Mutating a Nanobody Against an HPt Domain

The nanobody covers a helical surface of an HPt domain-containing protein from unclassified Desulfobacteraceae, where a tryptophan and other hydrophobic side chains lie among charged ones. Structures are predicted, and each effect comes from comparing these computed interfaces, not from measurement.

Target sequence, possibly one domain of the protein: MNLRKLSKNLGLEEEEYLELFELFVESSMEDLNKLWFAIDIASTEKVARIAHSLKGASLNLGLNEFEEIAKAIAKTARNGQLEKTAQLAKTLQEKLDNAVGC

Starting nanobody: QVQLVESGGGLVQAGGSLRLSCAASGIDFDEYMMAWYRQDPGKQRALVARIFSYGLAIYDDSVKGRFTISRDNAKNTVHLQMNSLKPEDTAVYYCNAGIGVPIPDYWGQGTQVTVSS

Co-folded model of the target and the binder:
């Protein structure tokens, strides 16, 4: 993660960006927990709603990698590919876990 | 009172097999997603395999084709059949049960798997 580039692109101090990023990670981990459940009940509507929220938050912070994962989660769920959706949720979990280390 | 009790870990030579078992009590087992996680020293727990309440299973790429997760809802057990074991499979393996917020996930105590070369 390039903190200086990301914060500059949003017109924020690095400390301000870090606060928003920490909130993003915390909120995204809560959404991930809901996502696992939505997949377990096979609810494409709930999966899409959670993915849409994650995509928007990712876009607002310029986090392209998270945005792309969210788009793929929504697309695979719409196509009935719940195994792929679950694999993408696992990828999201790994990236969020790595981000906690930042 | 929820309990997840793991068994089946141990020392095995590379290329060998182990079968991990997790017995669950105190939950409505049929409603839970069940999973196996592993933990390496100094790292966070990582998902190895998950089996959903309706039987779909997903795997970490490093174990696909070698490991099989299964559940027996009549006995409230989840298993991890670990074949073609490699030294890099050495870790503590944890049983996990989840049903979604606001109910927290439950965790077992962990069982050591050691694969010698």
């Amino acid at each position: 993660m390039n903190l200086r580039k990301l914060s500059k692109n949003l017109g924020l101090e690095e400390e301000e960006y870090l606060e928003l990023f920490e909130l993003f990670v915390e909120s995204s981990m809560e959404d991930l927990n809901k996502l696992w459940f939505a997949i377990d009940i096979a609810s494409t509507e709930k999966v899409a709603r959670i993915a849409h929220s994650l995509k928007g938050a990712s876009l607002n912070l310029g986090l392209n990698e998270f945005e792309e994962i969210a788009k793929a989660i929504a697309k695979t769920a719409r196509n009935g590919q719940l195994e792929k959706t679950a694999q993408l949720a696992k990828t999201l979990q790994e990236k969020l876990d790595n981000a906690v280390g930042c | 009172q929820v309990q997840l009790v793991e068994s089946g870990g141990g020392l095995v030579q590379a290329g060998g097999s182990l079968r991990l078992s997790c017995a669950a009590s105190g939950i409505d087992f049929d409603e839970y997603m069940m999973a196996w996680y592993r933990q390496d020293p100094g790292k966070q727990r990582a998902l190895v395999a998950r089996i959903f309440s309706y039987g779909l299973a997903i795997y970490d790429d490093s174990v696909k084709g070698r490991f099989t997760i299964s559940r027996d809802n009549a006995k409230n057990t989840v298993h991890l059949q670990m074949n073609s074991l490699k030294p890099e499979d050495t870790a503590v393996y944890y049983c996990n049960a989840g049903i979604g917020v606001p109910i927290p996930d439950y965790w077992g105590q962990g069982t050591q798997v050691t694969v010698s070369s």

Numbering is sequential along each chain and follows no antibody scheme. Initially, binder M33, L47, R50, F52 and I58 gather around target W36, while binder S53 hydrogen-bonds to target D40 and binder D60 forms a salt bridge with target K90. Every mutation is in the binder, and each candidate is compared with the parent sequence, the best design so far.

1. Q: What do R50L and S53G, both in CDR2, do together?
A: They are predicted to be strongly deleterious. In the parent sequence, R50 lies against target W36, and S53 hydrogen-bonds to target D40 through both backbone and side chain. The candidate cannot be placed reliably on the target. Losing either the arginine beside the aromatic ring or the serine hydroxyl could be responsible.

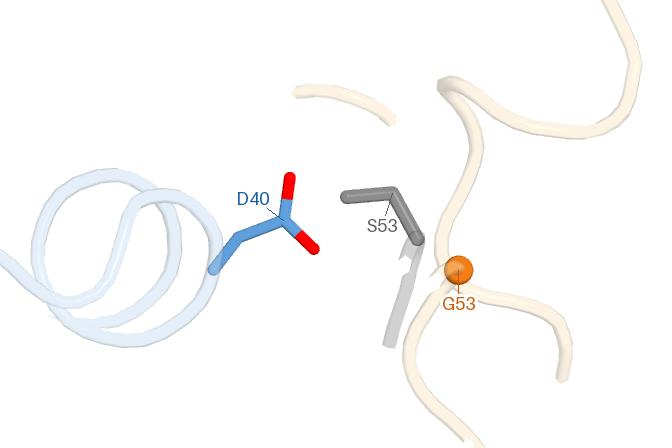
S53G is shown with the old residue in gray, the new one in orange and target D40 in blue. Only one of the repeated predictions is pictured each time, with dashes for its possible hydrogen bonds; the text counts only contacts that most of the models share.

2. Q: How does R50F fare alongside G100H in CDR3?
A: This candidate ranks far lower, with no dependable binding geometry. Phenylalanine removes a positive charge that may suit the ring of target W36. Histidine adds bulk where glycine only grazes target F37. The effects cannot be separated.

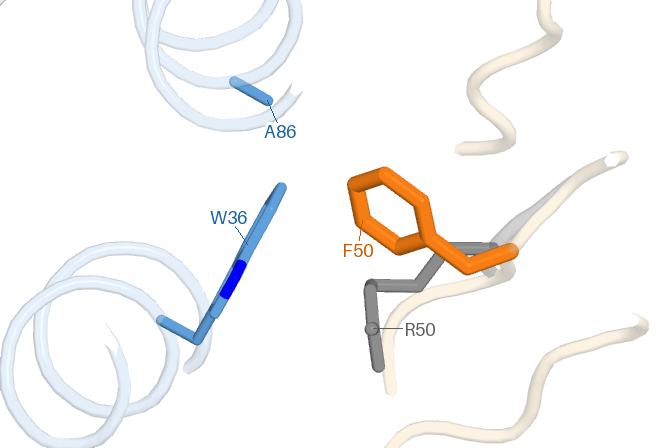
R50F is shown with target W36 and A86.

3. Q: What follows from the CDR2 mutations S53K and L56Q?
A: The pair is expected to hurt badly. Lysine might seem a good partner for target D40, but it is much longer than the serine that hydrogen-bonds there. Glutamine replaces a leucine resting on target E83. The complex becomes too uncertain to show which matters.

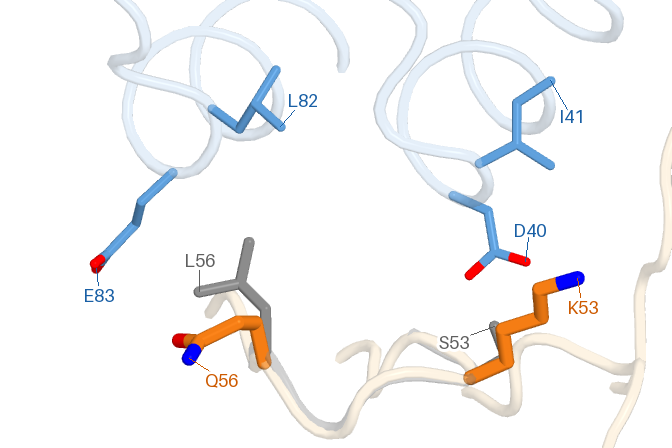
S53K and L56Q are overlaid on the parent's pose, with target D40, I41, L82 and E83.

4. Q: Does Y59L, in CDR2, matter on its own?
A: Yes, the modelled interaction gets weaker. Tyrosine and leucine alike only brush target Q87 and K90, but neighbouring binder D60 loses its packing against K90. The tyrosine may therefore help position its neighbour.

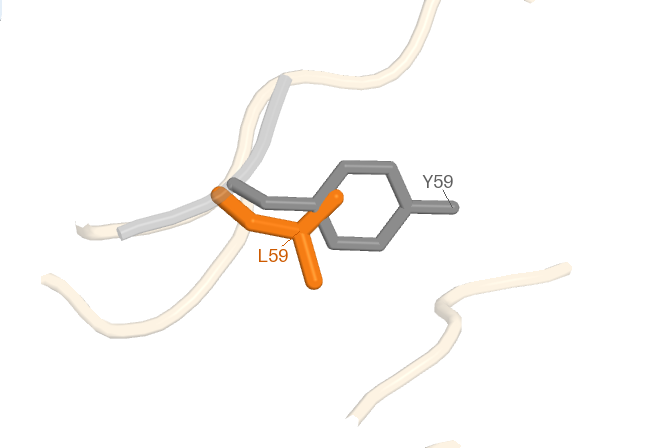
Y59L is shown, with no target residue near enough to draw.

5. Q: What happens with M33L in CDR1 and I99A in CDR3?
A: The candidate is predicted to bind far worse and has no convincing placement. M33 lies against target W36 and D40, where branched leucine may fit less well than flexible methionine. I99 only skims target F37, although shortening it could also contribute.

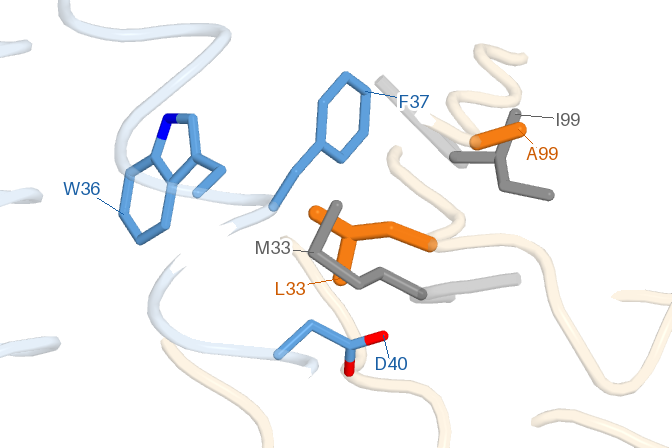
M33L and I99A appear with target W36, F37 and D40.

6. Q: How does I99L alone compare with the parent sequence?
A: It ranks lower. Both isomers make only marginal contact with target F37, so the contacts do not explain the difference.

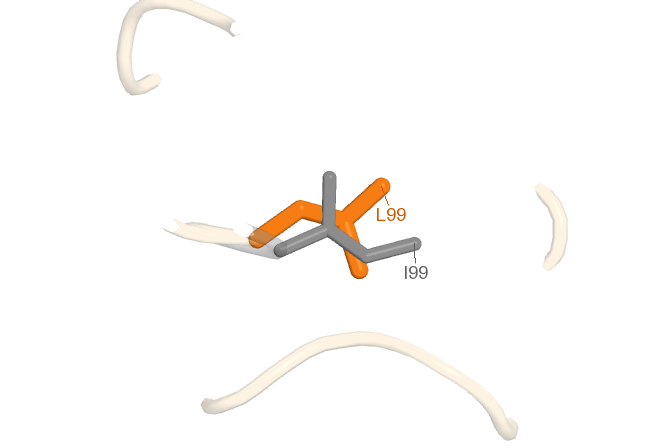
I99L appears without target residues, none being close enough to draw.

7. Q: What is the effect of R50D with Y59H?
A: The modelled interaction gets much weaker, and no reliable complex emerges. Aspartate puts a short, negative side chain where a long, positive one meets target W36, plausibly a poor exchange beside an electron-rich ring. Histidine also replaces the tyrosine near target Q87 and K90, so the cost may be shared.

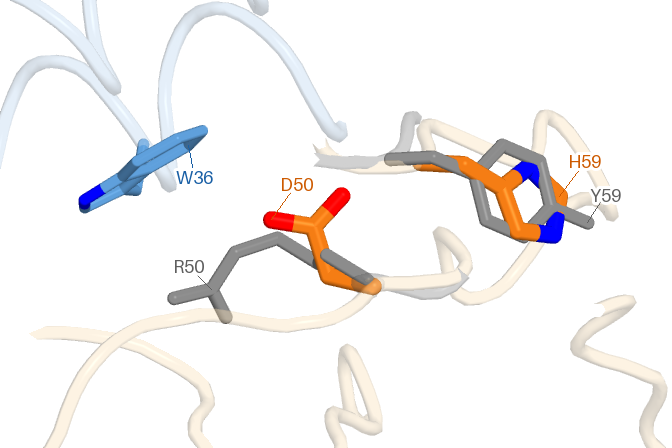
R50D and Y59H are laid onto the parent's pose beside target W36.

8. Q: What does G100D do in CDR3?
A: It is predicted to be beneficial, and the candidate becomes the parent sequence. Where glycine hardly reaches target F37, aspartate packs against it and forms a salt bridge with target K46. Binder M33 and I99 now also pack against F37, and binder framework residue Y37 gains a hydrogen bond to target Q93. The benefit may thus extend beyond the new charge pair.

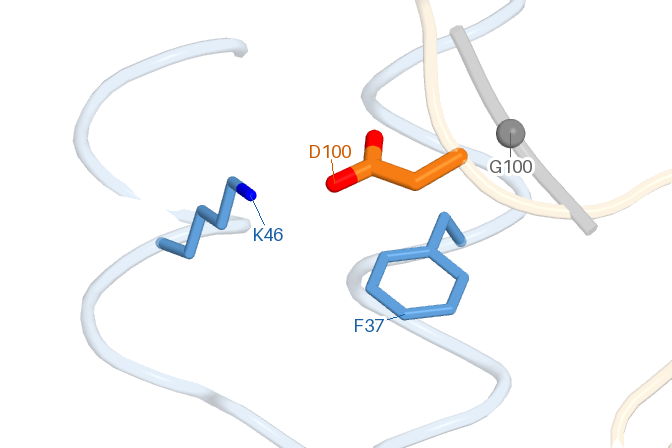
G100D is shown with target F37 and K46.

9. Q: How do the adjacent CDR2 mutations L56M and A57T fare?
A: They are expected to help, and both are carried forward. Methionine keeps leucine's contact with target E83 and also reaches target L82, while threonine, like alanine, only grazes E83. A longer side chain finding a hydrophobic partner is a plausible explanation, but neither mutation is tested alone.

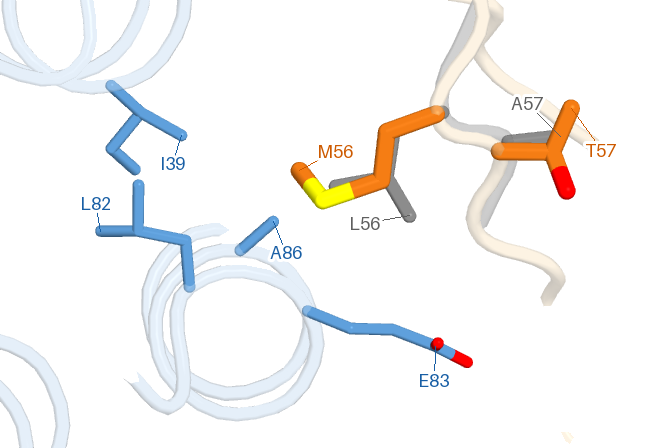
L56M and A57T appear with target I39, L82, E83 and A86.

10. Q: What comes of combining M33T with I58N in CDR2?
A: The candidate ranks far lower and cannot be positioned with confidence. In the parent sequence, M33 contacts target W36, F37 and D40, and I58 contacts target W36, A86 and Q87. More polar side chains at both positions probably strip hydrophobic cover from the tryptophan.

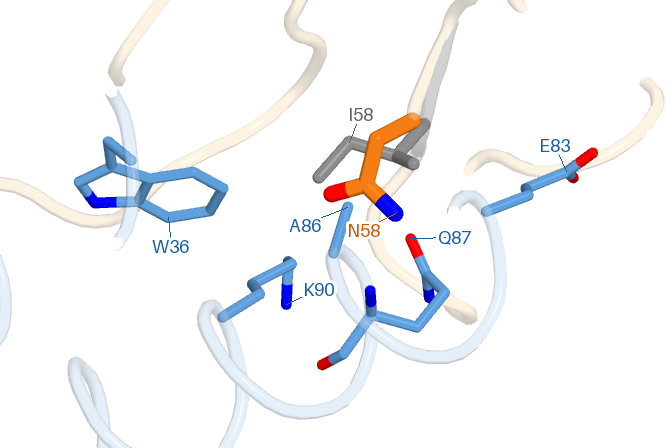
I58N is overlaid on the parent's pose, with target W36, E83, A86, Q87 and K90.

11. Q: What about F52N in CDR2 with V101Y in CDR3?
A: Binding is predicted to be much worse. F52 spreads across target W36, I39, D40 and A86, a surface that small, polar asparagine is unlikely to cover. Tyrosine adds bulk where V101 meets target N33 and K34. Without a trustworthy complex, both explanations remain open.

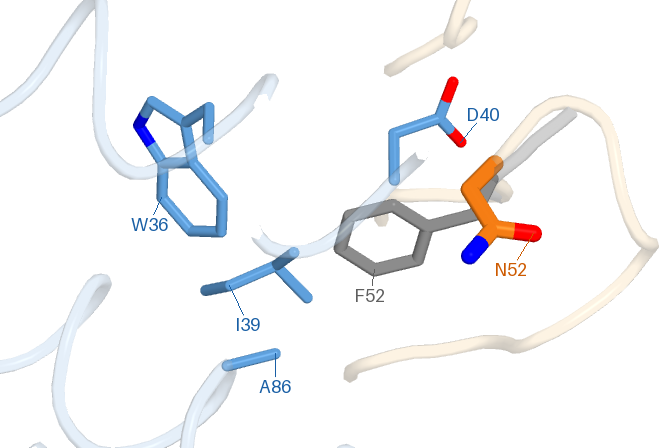
F52N is laid onto the parent's pose among target W36, I39, D40 and A86.

12. Q: How does the design respond to M33K and D100G?
A: These mutations are expected to hurt severely, and the nanobody's placement becomes uncertain. Lysine brings a charge into methionine's position against target W36 and F37, and nearby target D40 apparently does not compensate. Glycine undoes candidate 8, removing a side chain that rests on F37.

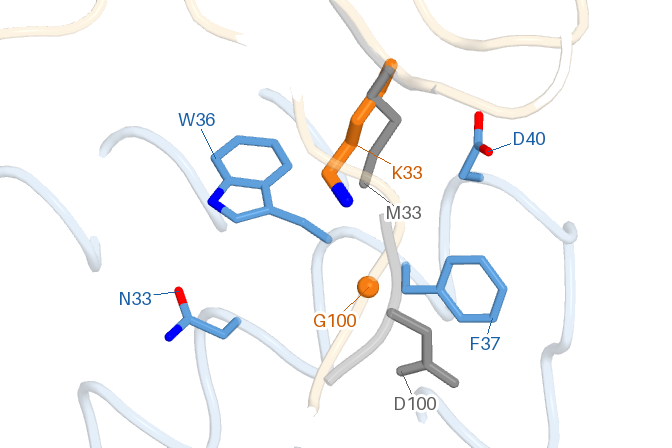
M33K and D100G are superimposed on the parent's pose, with target N33, W36, F37 and D40.

13. Q: What results from R50P with T57S?
A: The combination is predicted to be highly deleterious, leaving no credible binding mode. Proline removes arginine's reach toward target W36 and may distort the binder's backbone. T57 scarcely meets target E83, which makes R50P the likelier cause, though it is not isolated.

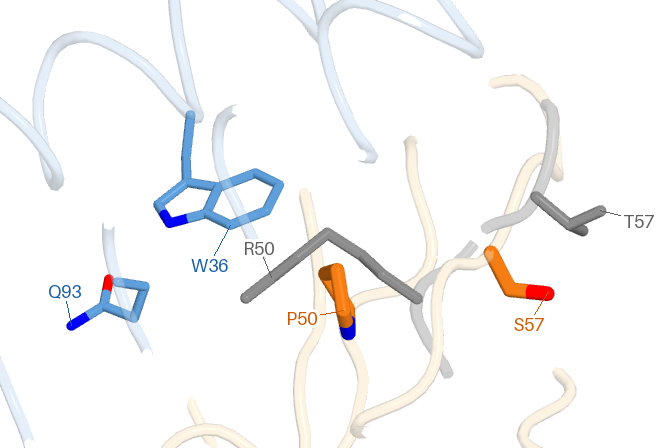
R50P and T57S are shown with target W36 and Q93.

14. Q: Where does a candidate with I58V and V101P rank?
A: It ranks far lower, and its position on the target is unresolved. Valine is one carbon smaller than the isoleucine lying against target W36, A86 and Q87, so it may leave a gap. Proline constrains CDR3 beside target N33 and K34. This candidate alone cannot distinguish the effects.

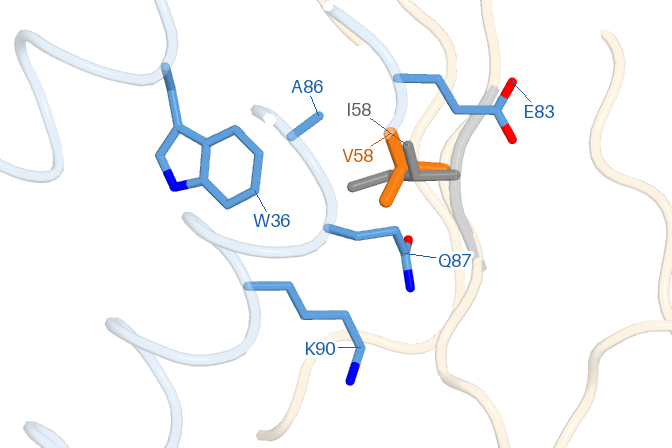
I58V is overlaid on the parent's pose, with target W36, E83, A86, Q87 and K90.

15. Q: What is the effect of Y54N in CDR2 with V101P?
A: The modelled interaction gets stronger, and both mutations enter the parent sequence. Asparagine gives up tyrosine's hydrogen bond to the backbone of target I39 and most of its contact with target D40. Proline, like valine, rests on target N33 and K34. These contacts do not explain the gain, though a stiffer CDR3 might. Since proline is tolerated here, I58V becomes the main suspect in candidate 14.

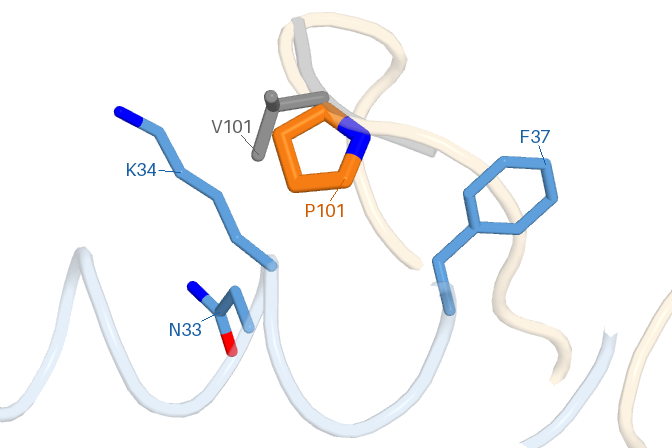
V101P appears with target N33, K34 and F37.

16. Q: What do R50Y and T57L do together?
A: The candidate is predicted to bind much worse. Tyrosine still lies against target W36, and position 57 still only skims target E83. Binder I58 gains contact with target K90, but binder Y59 loses a backbone hydrogen bond to target Q87. That loss, or the missing arginine charge, may account for the result.

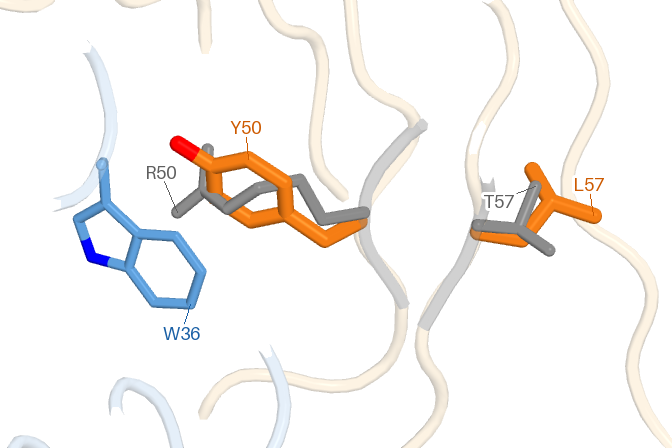
R50Y and T57L are shown with target W36.

17. Q: How does R50W fare with I58H?
A: The modelled interaction becomes far weaker, with no reliable arrangement of the chains. Both original residues press against target W36, and I58 also meets target A86. Rigid rings at both positions may crowd this part of the interface.

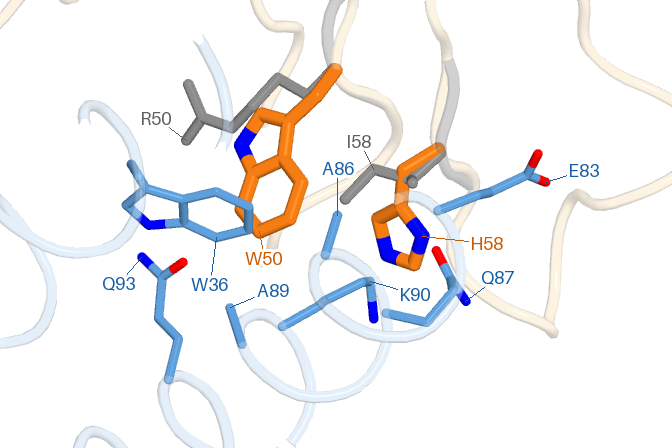
I58H and R50W are laid onto the parent's pose, with target W36, E83, A86, Q87, A89, K90 and Q93.

18. Q: What happens when S53G is paired with I99R?
A: The pair is expected to hurt. Glycine keeps the backbone hydrogen bond to target D40 but loses the one from serine's hydroxyl. Arginine only brushes target F37, against which isoleucine packs. Either loss could matter. Because a complex persists here with S53G, R50L probably contributes to the larger drop in candidate 1.

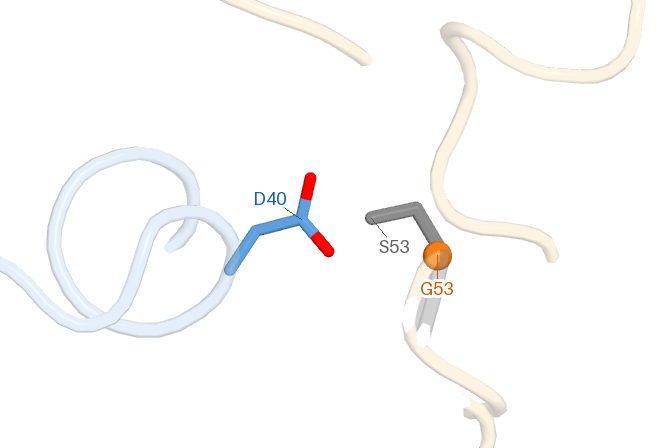
S53G is shown beside target D40.

The best design overall is candidate 15, which carries Y54N, L56M, A57T, G100D and V101P. It ranks far higher than the starting nanobody, and its interface is predicted with confidence.

Final sequence: QVQLVESGGGLVQAGGSLRLSCAASGIDFDEYMMAWYRQDPGKQRALVARIFSNGMTIYDDSVKGRFTISRDNAKNTVHLQMNSLKPEDTAVYYCNAGIDPPIPDYWGQGTQVTVSS

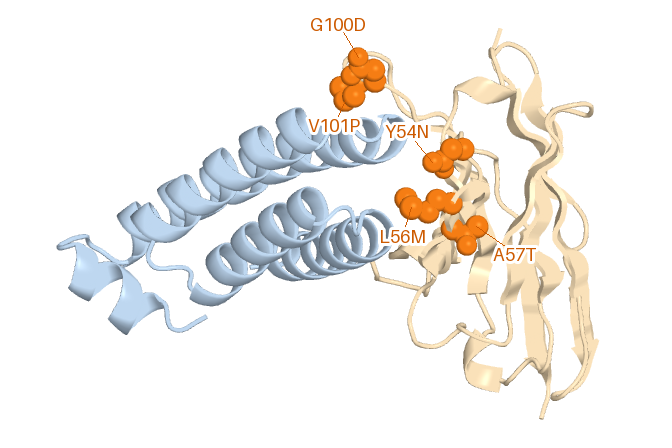
The whole final complex shows the target in pale blue, the binder in pale orange and the side chains that differ from the start as orange spheres.

The predictions favor a binder that surrounds target W36 with hydrophobic side chains at M33, L47, F52 and I58, together with the long, positive R50. Next to this core, they favor a small hydrogen-bond donor, binder S53, facing target D40. Binder Y37, Y59 and D60 supply polar links to target Q93, Q87 and K90, respectively.

Around the core, the favored design places a flexible hydrophobic side chain, M56, against target L82 and E83. In CDR3, I99 and D100 cover target F37, and compact P101 meets target N33 and K34. Only G100D has a predicted benefit shown in isolation, and its salt bridge to target K46 is absent from the final model, so packing may be its more lasting contribution.

The predictions argue against leucine at binder position 59 or 99, and against giving up the S53 hydroxyl, though that loss is only tested alongside other mutations. Above all, they discourage changing the size, shape or charge of binder M33, R50, F52 or I58: these too are only mutated in pairs, but every candidate that alters one ranks far lower.